The target is a putative polyketide synthesis protein from Enterobacterales, or possibly one domain of it. Its site spans strands and loops, mixing aromatic and proline surfaces with charged side chains.

Target sequence: MIKSNETQHEYRFGDNGPKYLIRGPVCDMGVVMLQPGQSFPNHRHIEACEIFYTLAGEVTLYLNGEPHTLGLGDVLHCDPGEAHFLVNKGEVPWKGVFVKSPHLPGDSHPVEPSKY

Starting 89-residue minibinder: MTEAEELARIMVEFAKKDPEAARLLREFAEASGEKEIRRVLRRFAGLFKKRSPGDQEAIFAFMKYFDENDTLEGLLALADAVVEELAKQ

The binder initially uses helices 3 and 4 to cover target Phe13 and Pro41, while its Asp67 and Asp70 face a basic patch of target Arg12, Arg23 and Lys100. All structures and outcomes here are computed, not measured. Each mutant is made from the reference, meaning the best binder so far, and compared with it.

## Position 70

Honestly, tyrosine in place of Asp70 looks like a step backward in predicted binding. This loop position gives up its salt bridge to target Arg12, and the neutral ring finds no lasting contact.

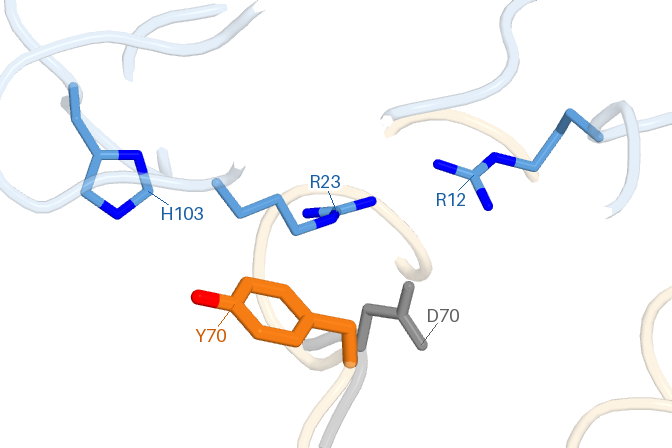
Tyrosine (orange) in place of Asp70 (gray), with target Arg12, Arg23 and His103 (blue). Dashes in these pictures mark polar contacts in a single prediction; only those that persist from model to model count as bonds in the text.

## Position 68

With glycine in place of Glu68, the binder is predicted to hold about as tightly as the reference, which stays. Packing on target Gly106 fades. Target Arg23 trades a backbone hydrogen bond from binder Asp67 for a salt bridge with Asp70, perhaps compensating.

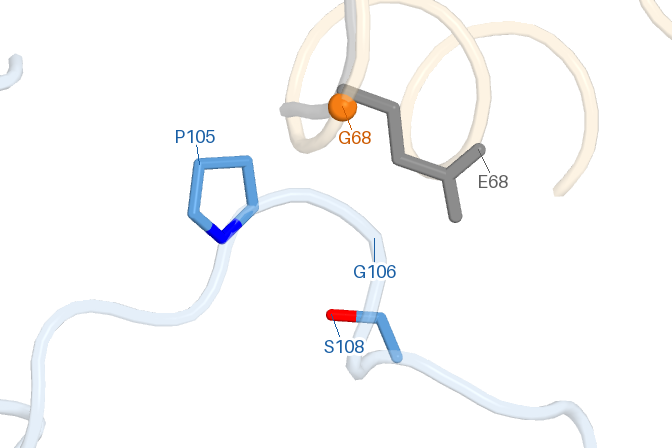
Glycine in place of Glu68, with target Pro105, Gly106 and Ser108.

## Positions 56 and 62

Glutamate in place of Gln56 plus tyrosine in place of Phe62 is predicted to benefit binding. On helix 4, Glu56 adds a hydrogen bond to target Ser114, and Tyr62 reaches target Arg12 as well as Phe13. Binder Lys64 and Asp70 gain polar contacts, though Asp67 loses target Lys100. Both mutations enter the reference.

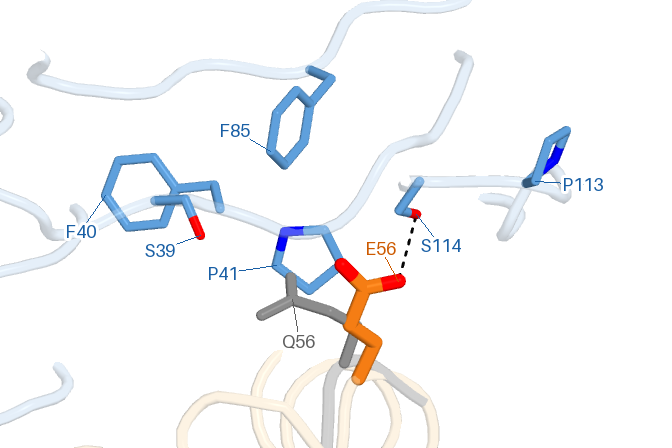
Glutamate in place of Gln56, with target Pro41, Pro113 and Ser114.

## Positions 59, 67 and 80

With valine in place of Ile59, glutamate in place of Asp67 and asparagine in place of Asp80, the modelled interface is better. The longer Glu67 recovers the salt bridge to target Lys100 while giving up a hydrogen bond to Tyr20. Val59 still covers target Phe13 and Pro41, and Asn80 has no steady contact. All three carry forward, their individual contributions unresolved.

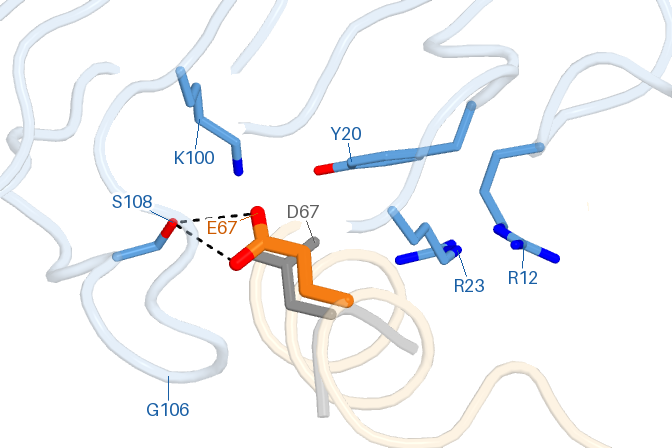
Glutamate in place of Asp67, with target Tyr20, Arg23, Lys100 and Ser108.

## Positions 56 and 68

The binder with aspartate in place of Glu56 and methionine in place of Glu68 is predicted to underperform the reference. Both positions keep their packing partners, so the cost may be indirect: binder Phe60 leaves target Pro41, and binder Lys64 loses its hydrogen bond to target Gly106.

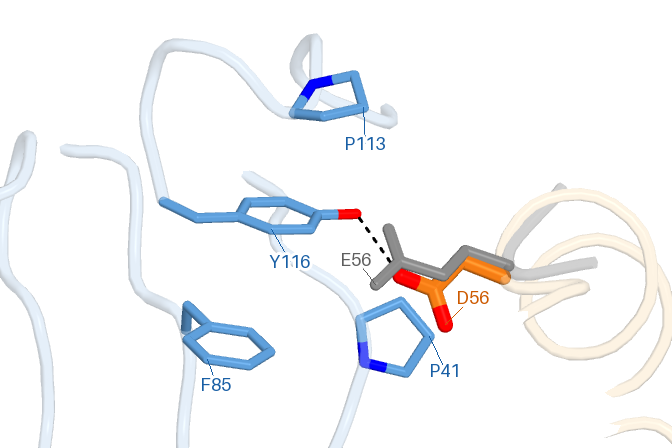
Aspartate in place of Glu56, with target Pro41 and Pro113.

## Positions 59 and 67

Leucine in place of both Val59 and Glu67 looks like a big step backward, with no reliable binding pose predicted. Leucine cannot reproduce Glu67's salt bridge to target Lys100, though extra bulk at 59 could also matter.

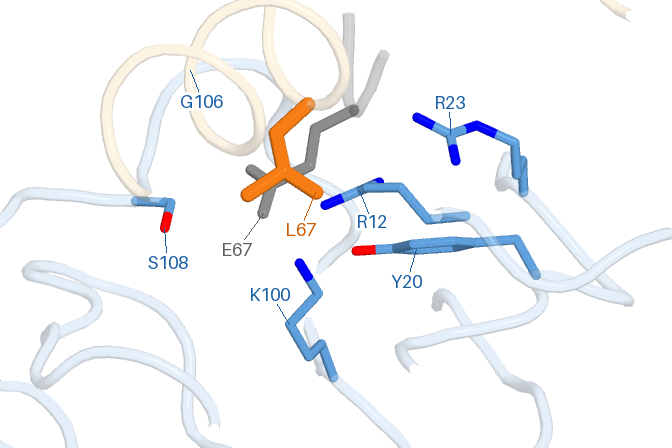
Leucine in place of Glu67, with target Arg23, Lys100 and Ser108.

## Positions 56, 59 and 68

Here it is alanine in place of Glu56, serine in place of Val59 and isoleucine in place of Glu68, and predicted binding is far looser. The pose is too uncertain to read contacts from. Small, polar serine may be a poor partner for target Phe13 and Pro41.

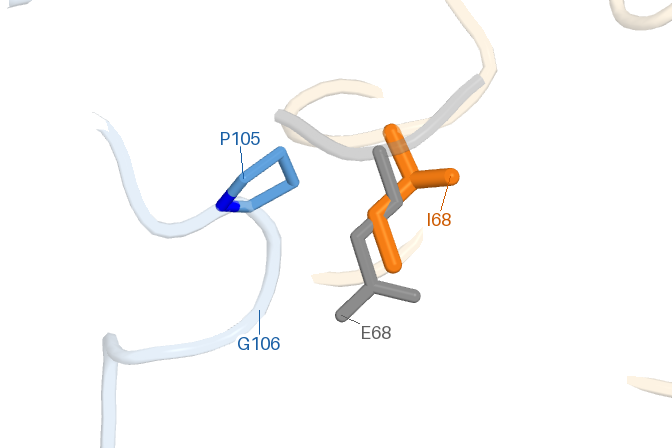
Isoleucine in place of Glu68, with target Pro105 and Gly106.

## Positions 38, 42 and 60

Glutamine in place of Arg38, with valine in place of both Arg42 and Phe60, is expected to hurt binding. Gln38 and Val42 touch target Glu10, but Arg42's salt bridge to it is gone. The smaller Val60 no longer reaches target His43, Ser108 or His109, and binder Lys64 loses its hydrogen bonds. Any of these could contribute.

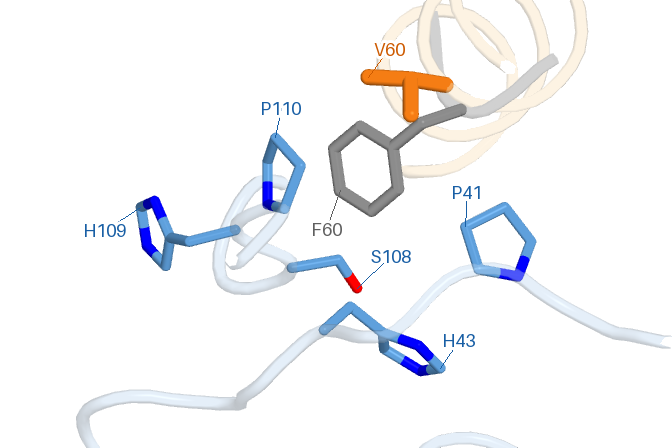
Valine in place of Phe60, with target Pro41, His43 and Pro110.

## Positions 38, 60 and 70

With alanine in place of Arg38, leucine in place of Phe60 and serine in place of Asp70, the computed interface is far worse, and no dependable pose emerges. Plausible causes include losing the ring at 60 and the charge that paired with target Arg12 and Arg23.

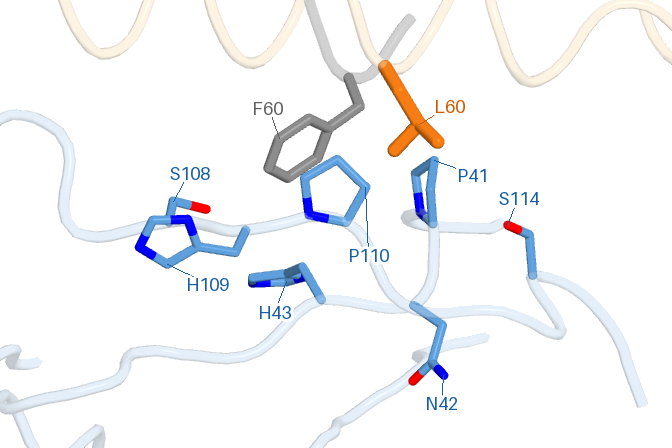
Leucine in place of Phe60, with target Pro41, His43 and Pro110.

## Positions 59, 62 and 66

The binder with serine in place of Val59 and leucine in place of both Tyr62 and Phe66 falls far behind in predicted binding. Its placement is uncertain, perhaps because so much packing surface for target Arg12 and Phe13 disappears at once.

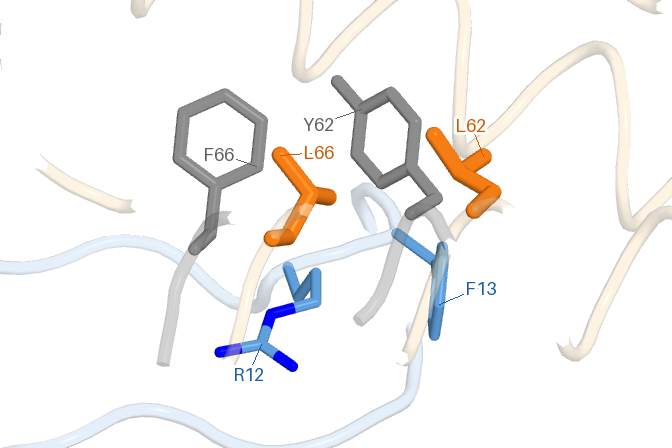
Leucine in place of Tyr62 and Phe66, with target Arg12 and Phe13.

## Positions 49 and 63

Honestly, histidine in place of Lys49 with valine in place of Met63 looks like a large predicted setback. His49, on helix 3, keeps target Phe13 and Asn16 but misses the Ser39 backbone, possibly for lack of reach. Val63 keeps target Phe13 and adds Phe40, so the contacts hardly explain the size of the drop.

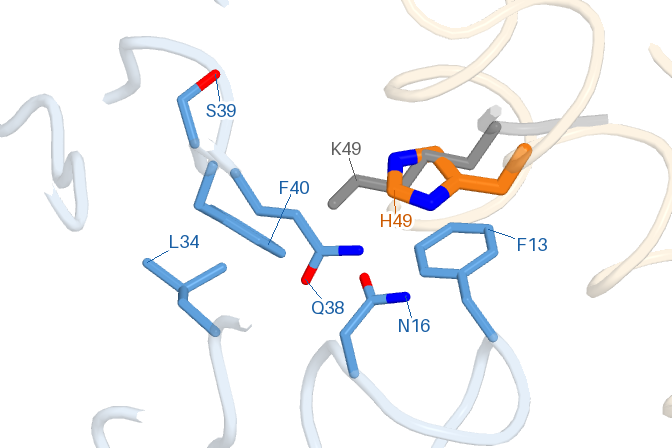
Histidine in place of Lys49, with target Phe13, Asn16 and Ser39.

## Position 62

This time it is phenylalanine in place of Tyr62, and predicted binding is far looser. The ring stays on target Phe13 but loses Arg12, while binder Asp70 loses target Arg23. Only a hydroxyl has been removed, which suggests it helps seat the binder against the basic patch.

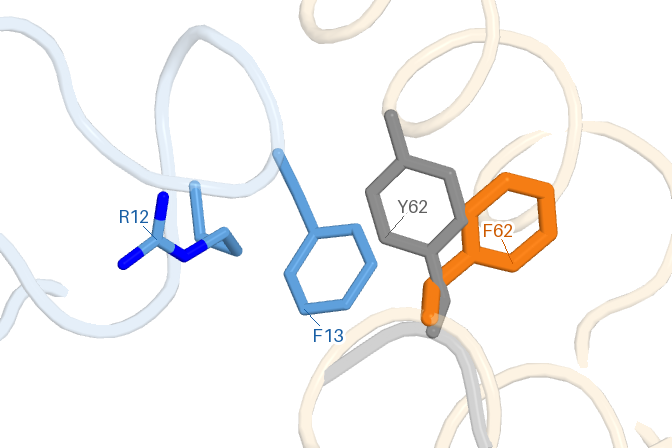
Phenylalanine in place of Tyr62, with target Arg12 and Phe13.

## Positions 42, 60 and 63

Tryptophan in place of both Arg42 and Phe60, plus tyrosine in place of Met63, is predicted to be strongly detrimental. Trp60 retains the old partners, and Trp42 and Tyr63 find new ones. However, position 42 loses its salt bridge to target Glu10, 63 leaves target Phe13, and Tyr62 leaves target Arg12. The new contacts apparently do not compensate.

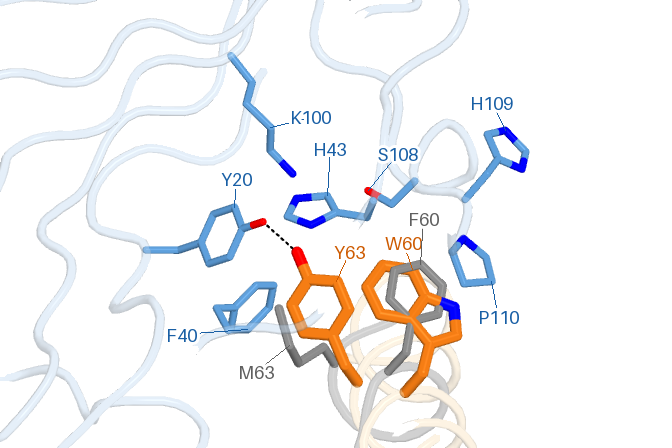
Tryptophan in place of Phe60 and tyrosine in place of Met63, with target Tyr20, Phe40 and His43.

## Positions 62, 67 and 68

With histidine in place of Tyr62, aspartate in place of Glu67 and serine in place of Glu68, the modelled interface is much worse. Asp67 still pairs with target Lys100, and Ser68 swaps packing for a hydrogen bond to target Gly106. His62, like phenylalanine, misses target Arg12, which now lies near binder Arg42 and may repel it.

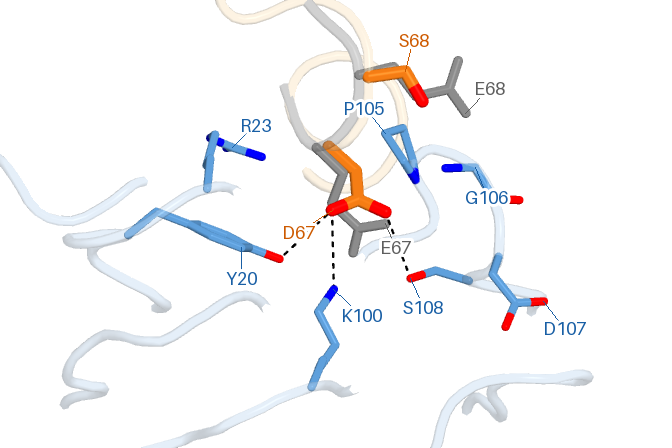
Aspartate in place of Glu67 and serine in place of Glu68, with target Lys100 and Gly106.

## Position 60

The binder with tryptophan in place of Phe60 alone is predicted to trail the reference badly. Trp60 and Glu56 both lose target Pro41, and Lys64 loses its hydrogen bonds to target Gly106 and Ser108. The larger ring may disturb how helix 4 sits.

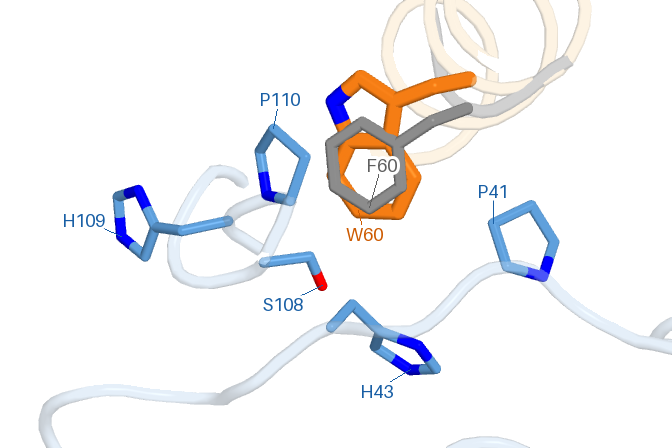
Tryptophan in place of Phe60, with target Pro41, His43 and Pro110.

## Position 53

Glutamine in place of Pro53 looks like an improvement in predicted binding. Proline made no lasting contact from this loop, whereas glutamine, with its flexible amide side chain, hydrogen bonds to the target backbone at Gly37 and Ser39 and rests against Gln38. Binder Glu56 also gains target Asn42 and Pro113. This mutant becomes the reference.

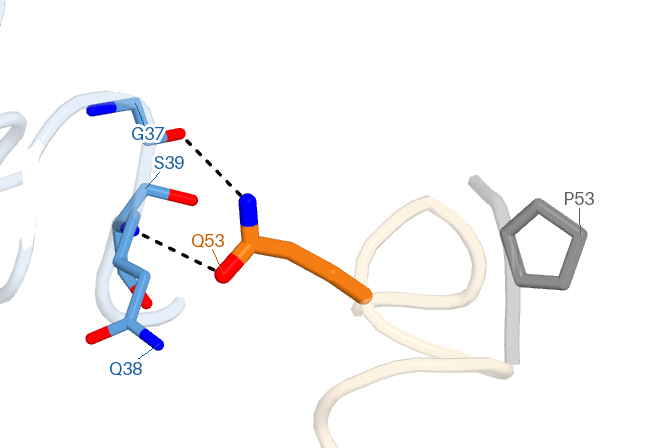
Glutamine in place of Pro53, old binder overlaid on the new pose, with target Gly37, Gln38 and Ser39.

## Positions 53, 64 and 66

Glutamate in place of Gln53, glutamine in place of Lys64 and leucine in place of Phe66 are together expected to weaken binding greatly. Glu53 disengages, perhaps because a carboxylate cannot donate hydrogen bonds. Gln64 also loses target Gly106, and Leu66 loses the backbone hydrogen bond to target Arg23, so the blame may be shared.

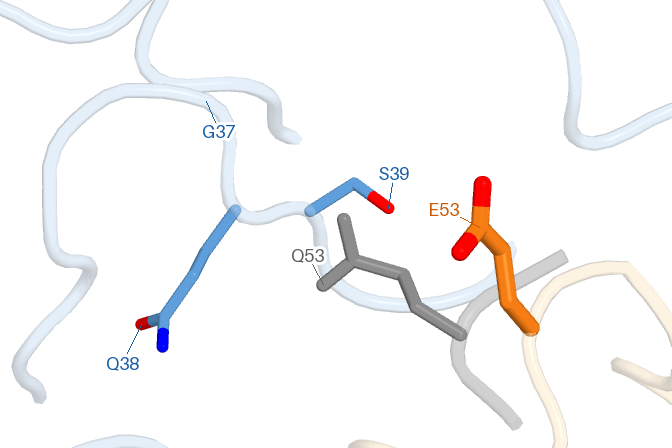
Glutamate in place of Gln53, with target Gly37, Gln38 and Ser39.

## What the target wants

The best design carries Gln53, Glu56, Val59, Tyr62, Glu67 and Asn80. It has a confidently modelled interface and is predicted to bind far better than the start.

Final sequence: MTEAEELARIMVEFAKKDPEAARLLREFAEASGEKEIRRVLRRFAGLFKKRSQGDEEAVFAYMKYFEENDTLEGLLALANAVVEELAKQ

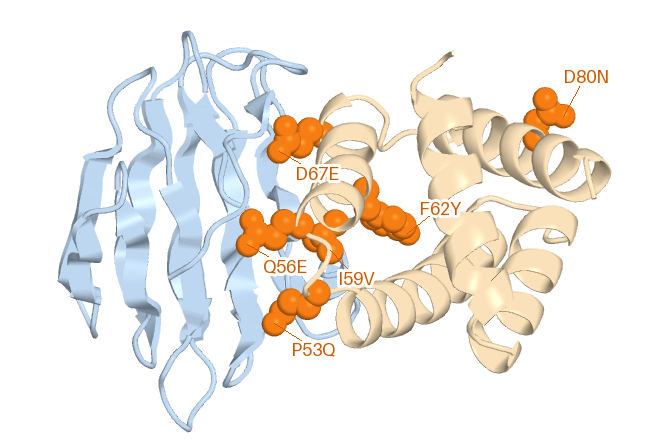
The final complex, target pale blue and binder pale orange, with mutated side chains as orange spheres.

The predictions favor glutamine at 53 for the target backbone around Ser39, phenylalanine at 60 against target Pro41, His43 and Pro110, and tyrosine at 62 across target Arg12 and Phe13. They also favor aspartate at 70 beside the target's arginines. Single mutations support each of these choices.

Combined mutants suggest, less firmly, keeping a compact hydrophobic residue at 59, phenylalanine at 66, glutamates at 56 and 67, arginine at 42 for target Glu10, and lysines at 49 and 64 to reach the target backbone. The predictions argue against resizing the ring at 60, dropping the hydroxyl at 62, putting serine at 59, or neutralizing the acids that face the basic patch.